Mutating a nanobody against elongation factor P

The target is elongation factor P from Alphaproteobacteria.

Target sequence: MALLDQGEYICALPGDASGSAWLEQDARDFTIIGGSSYRSGNSAGTYLMEGKQVTFTRGPMRGMKFMRLGSGILQEVGNDGKLGRLRCHRSGPVRN

Starting nanobody, numbered sequentially along its chain: EVQLVESGGGLVQAGGSLRLSCVASGIIISKHIMAWYRQPPGNERDWVATIRGERLNYADSVKGRFTVSRDNAKNTLYLQMNSLEPEDTATYYCWDFLKNIWGQGTLVTVSS

Predicted structure:
């Protein structure tokens, strides 16, 4: 059973090429903790990783899908199976 | 075209120090989320540190020993590595989160 690297993840959309390069999406930030668990805000939930595909199965991010591009790097996958614009990356250790 | 070029790697004895550089072109690094990753031999790349605006975050394994900084005039990201250990042996990469662009990597070998 594959698990994501534990730690704090932030999520952002790309900005335009001439200005700020990102648009932060704070409501989508989360922390991966042990046992296929995550925390977002004051709530917790679970995820499942099958190969490179990550599906959030419970909690505030339920239904979101990502493709793991590397250690601590996730790219959103839309319901149509195409890559979305949202990217999340590990930005810190696990915090209590 | 966006390019990231790492340099400064080499062979160093345990307890030593190195400073890595990542020179960027095609982006303004102060406006991007930038990170250092490392790939130990036979393993996938692993997160080392992230700089986002003025926030710095470090993996627990390097906290207190490694420091990220940048020089905006030179559009260069730095990784100062102190108190190096053999477990720090890896190819070190800088990474631009928003463009998903990696540098070519620079090899750091820490001998006992």
């Amino acid at each position: 059973m594959a698990l994501l690297d534990q730690g704090e993840y932030i999520c952002a959309l790309p900005g335009d090429a001439s200005g700020s390069a990102w648009l932060e999406q704070d409501a989508r930030d989360f922390t991966i903790i042990g046992g296929s668990s995550y925390r977002s805000g004051n709530s917790a939930g679970t995820y499942l990783m099958e190969g490179k595909q990550v599906t959030f199965t419970r909690g505030p991010m339920r239904g979101m899908k990502f493709m793991r591009l590397g250690s601590g790097i996730l790219q959103e996958v839309g319901n149509d199976g195409k890559l979305g614009r949202l990217r999340c990356h590990r930005s810190g250790p696990v915090r209590n | 075209e966006v390019q990231l070029v790492e340099s400064g790697g080499g062979l160093v004895q345990a307890g030593g120090s190195l400073r890595l550089s990542c020179v960027a072109s095609g982006i303004i690094i102060s406006k991007h989320i930038m990170a250092w990753y490392r790939q130990p031999p036979g393993n996938e790349r692993d997160w080392v540190a992230t700089i986002r605006g003025e926030r710095l975050n470090y993996a627990d394994s390097v906290k207190g020993r490694f420091t990220v900084s940048r020089d905006n005039a030179k559009n260069t990201l730095y990784l100062q590595m102190n108190s190096l250990e053999p477990e720090d042996t890896a190819t070190y990469y800088c990474w631009d989160f928003l463009k998903n662009i990696w540098g070519q990597g620079t090899l750091v070998t820490v001998s006992s």

All structures and binding outcomes here are computed predictions, not laboratory measurements.

If only variants that improve binding are worth keeping, does the nanobody with Lys31→Tyr and Phe97→Ile qualify?

Result: It doesn't; predicted binding falls below that of the starting design, the first baseline. CDR1 trades a positive charge for an aromatic ring, while CDR3 loses a ring. Neither design is placed reliably on the target, so contacts cannot explain the drop.

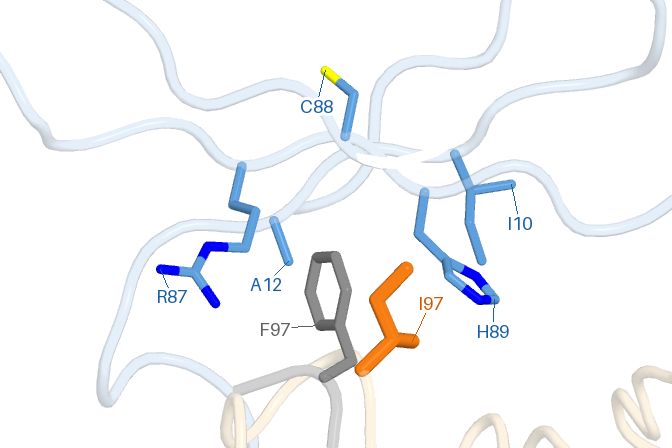
Phe97→Ile is shown with the old side chain in gray, the new one in orange, and target residues including Ala12, Arg87 and His89 in blue. Throughout, dashed lines are the polar contacts of just the one model drawn; the text follows the consensus of the predictions, so the two can differ.

Do His32→Trp and Phe97→Leu strengthen or weaken the complex?

Result: They weaken it in the prediction. A larger ring enters CDR1, and an aliphatic side chain replaces the aromatic one in CDR3. The binding mode remains uncertain, and the two effects cannot be separated.

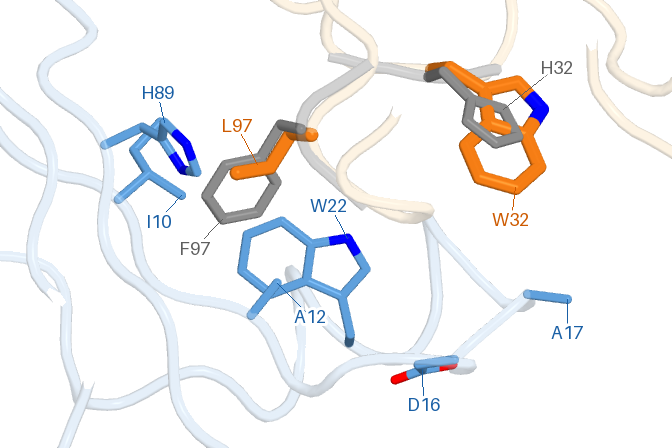
His32→Trp and Phe97→Leu appear with target Ala12, Trp22 and His89, the old binder laid onto the new pose.

Is binding up, down or flat after Phe97→Tyr and Leu98→Trp?

Result: Down, as modelled. These CDR3 neighbours gain a hydroxyl and a bulky indole, with no dependable pose emerging. Each replacement of binder Phe97 has fared worse, which hints that phenylalanine suits the position, although another mutation always came along.

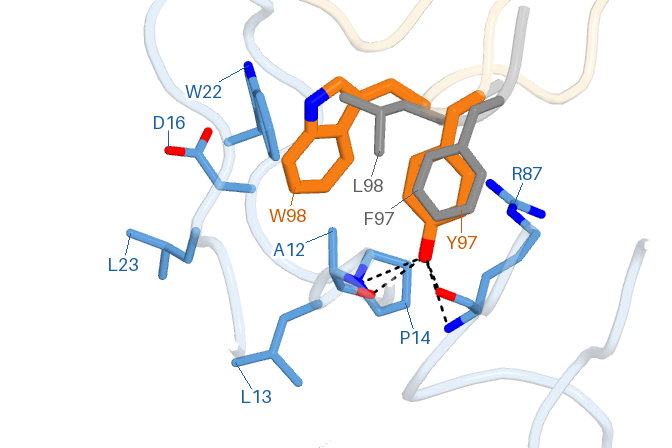
Phe97→Tyr and Leu98→Trp are shown with target Pro14, Trp22 and Arg87.

What is the expected outcome of Ile33→Tyr relative to the baseline?

Result: Binding is likely impaired. A branched hydrophobic residue in CDR1 becomes a longer, more polar aromatic one. The position may prefer a compact side chain, but the structures are too uncertain to confirm it.

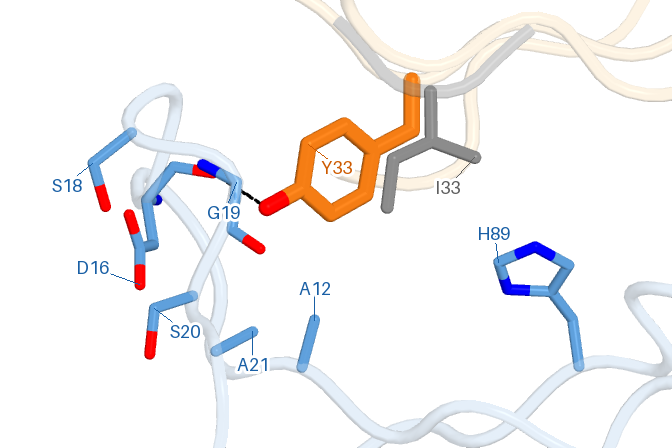
Ile33→Tyr is shown with target Ala12, Ala21 and His89.

Would Gly53→Val make a stronger or a weaker candidate?

Result: Neither; it seems equivalent in the prediction, and the baseline keeps glycine. This CDR2 position apparently tolerates a side chain, but a small hydrophobic one does not settle the nanobody on the target.

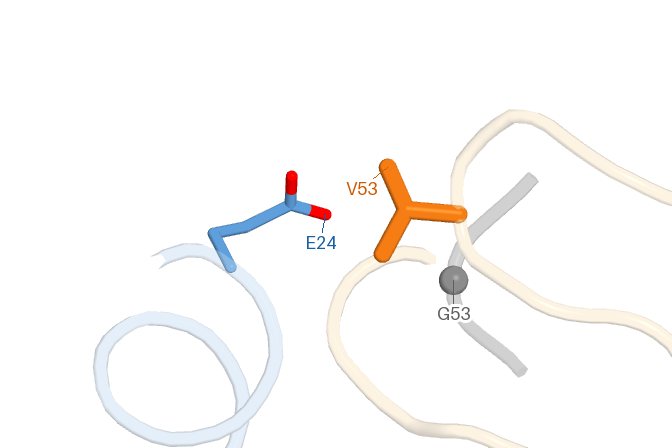
Gly53→Val is shown with target Glu24.

Is the pair Thr50→Ile and Arg55→Ala neutral as far as binding goes?

Result: No, it is predicted to be detrimental. CDR2 gives up both a hydroxyl and a positive charge. Either loss could matter, and there is no trustworthy interface to consult.

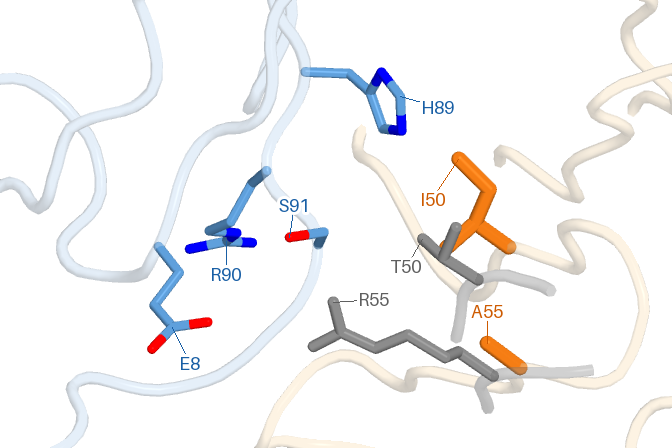
Thr50→Ile and Arg55→Ala appear with target Glu8, Arg90 and Ser91.

Does Arg52→Ala qualify as an improvement?

Result: It doesn't; computed binding goes down. A long, positive CDR2 side chain shrinks to a methyl group. Its charge or reach may be useful, though this trial establishes no partner for it.

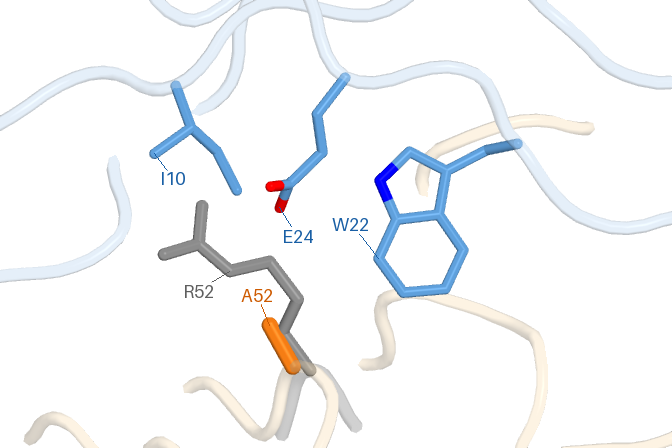
Arg52→Ala is shown with target Ile10, Trp22 and Glu24.

Does Arg55→His strengthen or weaken the complex?

Result: It weakens the modelled complex. Histidine is shorter than arginine and mostly uncharged. Both trials that remove this CDR2 arginine fare worse, suggesting it is worth keeping, for reasons the unsettled poses do not reveal.

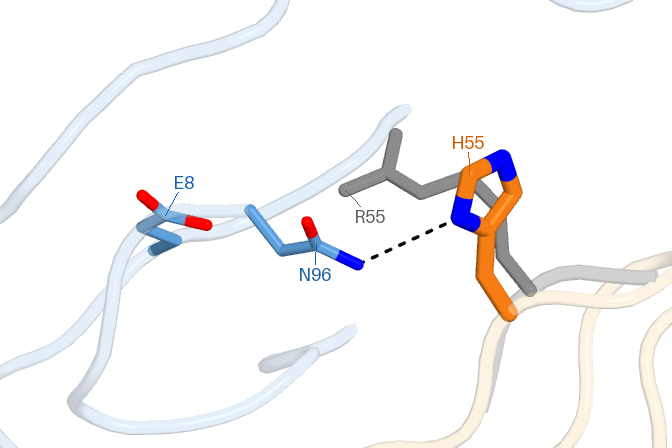
Arg55→His is shown with target Glu8 and Asn96.

Up, down or flat: where does binding go after Lys31→Ile?

Result: Down, by prediction, so the starting design remains the baseline. Like the earlier tyrosine, isoleucine removes a flexible, charged side chain from CDR1. Here the mutation stands alone, pointing to a preference for lysine, though no reliable contacts say why.

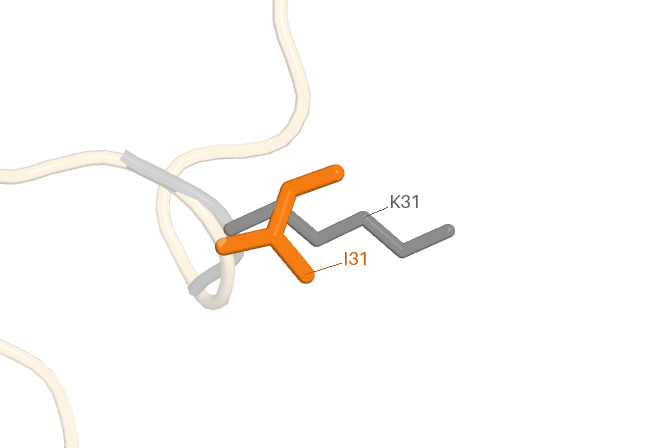
Lys31→Ile is shown with the old binder laid onto the new pose and no target residue near enough to draw.

What is the expected outcome of Asn100→His?

Result: Binding is likely improved, and this variant becomes the baseline. With asparagine the nanobody had no clear placement; now His100 in CDR3 rests against target Leu69, Ile73 and Arg87. Its ring plausibly offers the two hydrophobic residues a broader surface while staying polar enough to sit beside arginine.

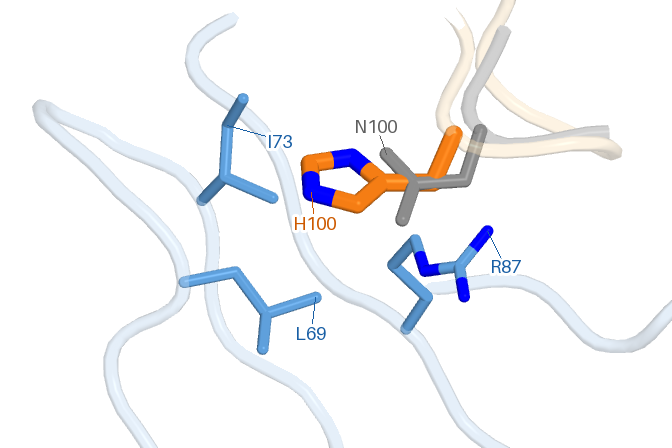
Asn100→His is shown with target Leu69, Ile73 and Arg87.

Would Arg52→Thr make a stronger or a weaker candidate?

Result: Weaker, the prediction suggests. In the baseline, binder Arg52 lies against target Ile10 and forms a salt bridge with target Glu24. With threonine, the pose becomes uncertain. Threonine and the earlier alanine are both short and neutral, so this site probably needs length and positive charge.

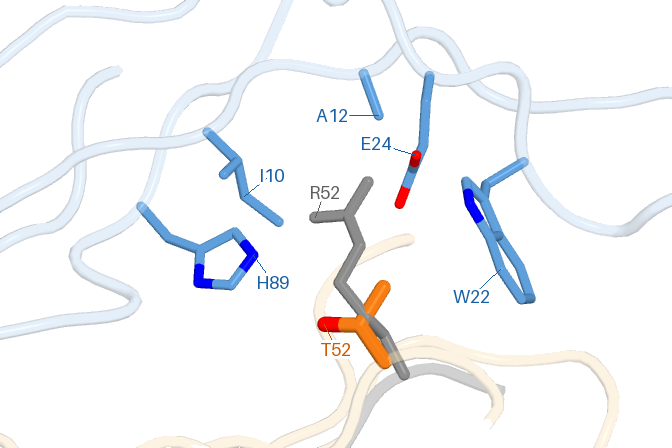
Arg52→Thr is shown with target Ile10, Trp22 and Glu24.

Is His100→Phe a neutral change for binding?

Result: No, it is computed to be detrimental. Histidine's packing against target Leu69, Ile73 and Arg87 gives way to an unreliable placement. Since histidine beats both asparagine and phenylalanine, the position may favor a small ring that is also polar.

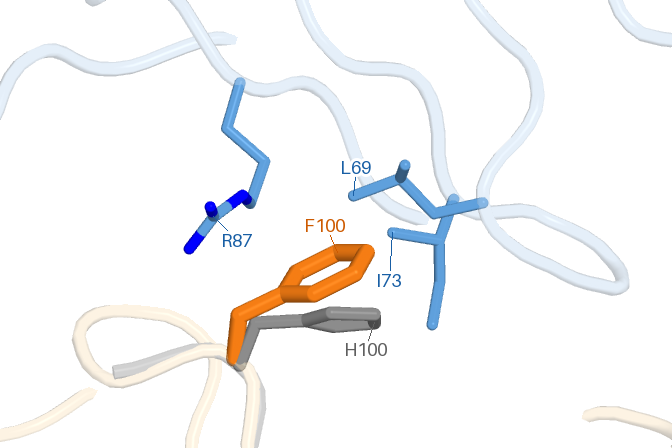
His100→Phe appears with target Leu69, Ile73 and Arg87, the variant laid onto the earlier design's pose.

Do His32→Ser and Gly53→Arg together qualify as an improvement?

Result: They do; predicted binding rises sharply, and both join His100 in the baseline. Binder His32 and Gly53 only grazed target Trp22. Ser32 in CDR1 does the same, but Arg53 in CDR2 packs against that tryptophan and joins binder Arg52 in forming a salt bridge to target Glu24. Elsewhere, binder Asp46 is no longer close to the similarly charged target Asp5, and binder His100 loses its contact with target Arg87.

Arginine suits an aromatic ring next to an acid, offering a flat face and a positive charge, both of which the earlier valine lacked. That makes it a plausible source of the gain, but no variant separates it from the serine.

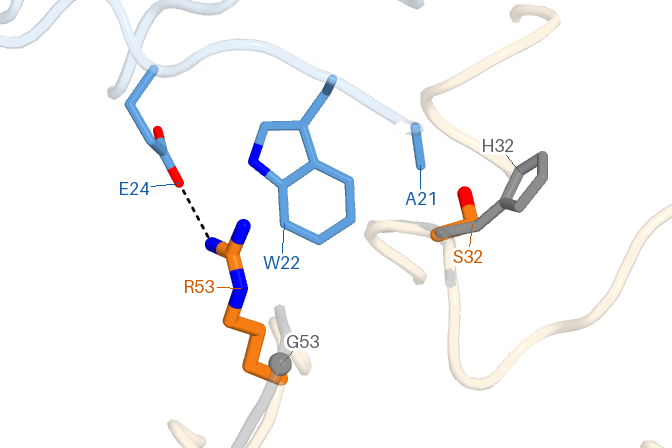
His32→Ser and Gly53→Arg are shown with target Ala21, Trp22 and Glu24.

Do Arg52→Tyr and Leu98→Val strengthen or weaken the complex?

Result: They weaken it greatly in the prediction. In the baseline, binder Arg52 engages target Ile10 and Glu24, while binder Leu98 touches target Pro14 and Ala21 and hydrogen-bonds through its backbone to target Arg87. The variant has no convincing pose. Tyrosine cannot form the salt bridge, which fits the other losses at position 52, but the shorter valine in CDR3 may contribute too.

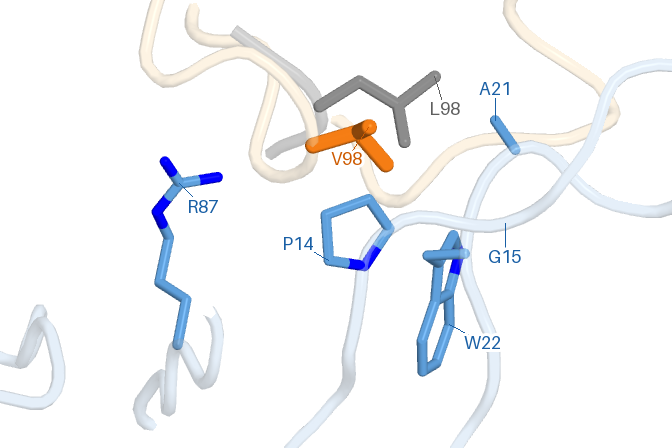
Leu98→Val is shown with target Pro14, Ala21 and Arg87.

Is binding up, down or flat after Leu98→Asn?

Result: Up, as modelled, and Asn98 is carried into the baseline. Leucine's contacts with target Pro14 and Ala21 are exchanged for packing against target Gly15 and a hydrogen bond to its backbone. The backbone bond to target Arg87 survives. This target loop seems to reward a polar partner, consistent with the poorer showing of the pairs containing tryptophan or valine here.

Binder Lys31 also gains contact with target Gly19, and binder Phe97 with target Trp22. The improvement comes even though binder Asp46 is again near target Asp5.

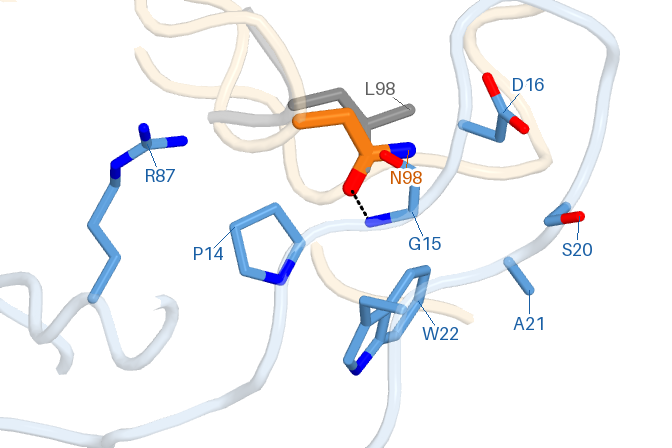
Leu98→Asn is shown with target Pro14, Gly15, Ala21 and Arg87.

What is the expected outcome of Thr50→Val?

Result: Binding is likely comparable, so the baseline keeps threonine. Valine has a similar shape but no hydroxyl, and this CDR2 position swaps a hydrogen bond to the backbone of target Arg90 for packing against target Ser91. Binder Ile27 also picks up a contact with target Ala17. The new packing may offset the lost bond.

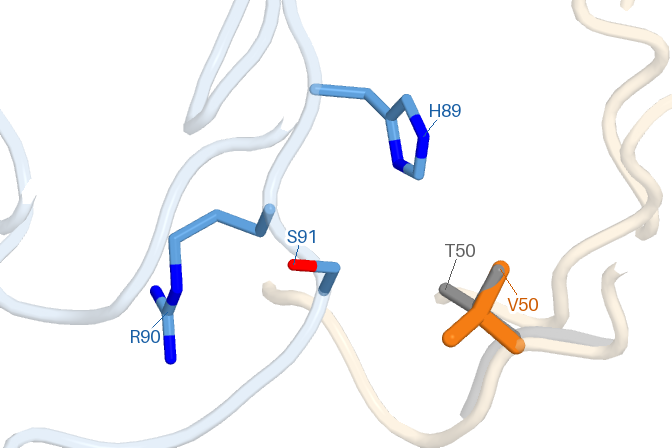
Thr50→Val is shown with target His89, Arg90 and Ser91.

The best design overall carries His32→Ser, Gly53→Arg, Leu98→Asn and Asn100→His. It is predicted to bind far better than the start, with a confidently modelled interface.

Final sequence: EVQLVESGGGLVQAGGSLRLSCVASGIIISKSIMAWYRQPPGNERDWVATIRRERLNYADSVKGRFTVSRDNAKNTLYLQMNSLEPEDTATYYCWDFNKHIWGQGTLVTVSS

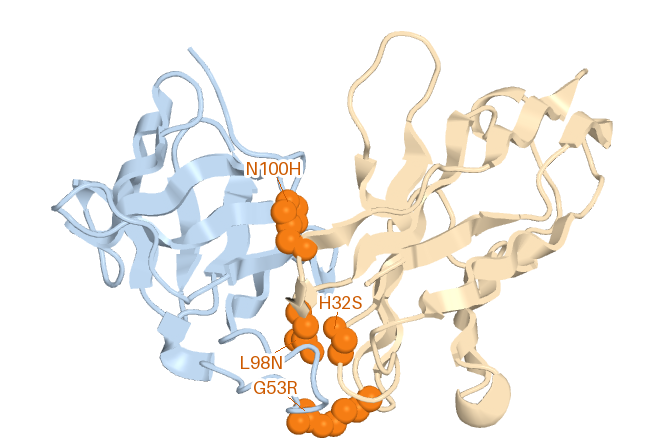
The whole final complex is shown with the target in pale blue, the binder in pale orange, and side chains that differ from the start as orange spheres.

What does this target want from a binder?

In CDR2, the predictions favor long, positive side chains at positions 52 and 53, where both arginines pair with target Glu24 and lie against target Trp22. Position 50 accepts a small branched residue, either threonine or valine. In CDR1, they favor Lys31, which hydrogen-bonds to the backbone of target Gly19, and the compact, hydrophobic Ile33 against target Trp22 and His89.

In CDR3, they favor a small hydrogen-bonding residue at 98 for target Gly15, and a polar ring at 100 for target Leu69 and Ile73. Binder Phe97, which touches target Ala12, Pro14, Trp22, Arg87 and His89, looks worth keeping, though it was never changed alone. The nanobody's framework adds contacts that no trial mutated: Tyr37 and Trp102 meet target Ile73, Trp47 covers target Arg90 to Gly92, and Glu44 forms a salt bridge with target Arg68.

The predictions argue against removing the binder's positive side chains at 31, 52 or 55, and against placing tyrosine at 33 or phenylalanine at 100. Overall, they favor matching the target's charges and exposed backbone over simply adding hydrophobic bulk.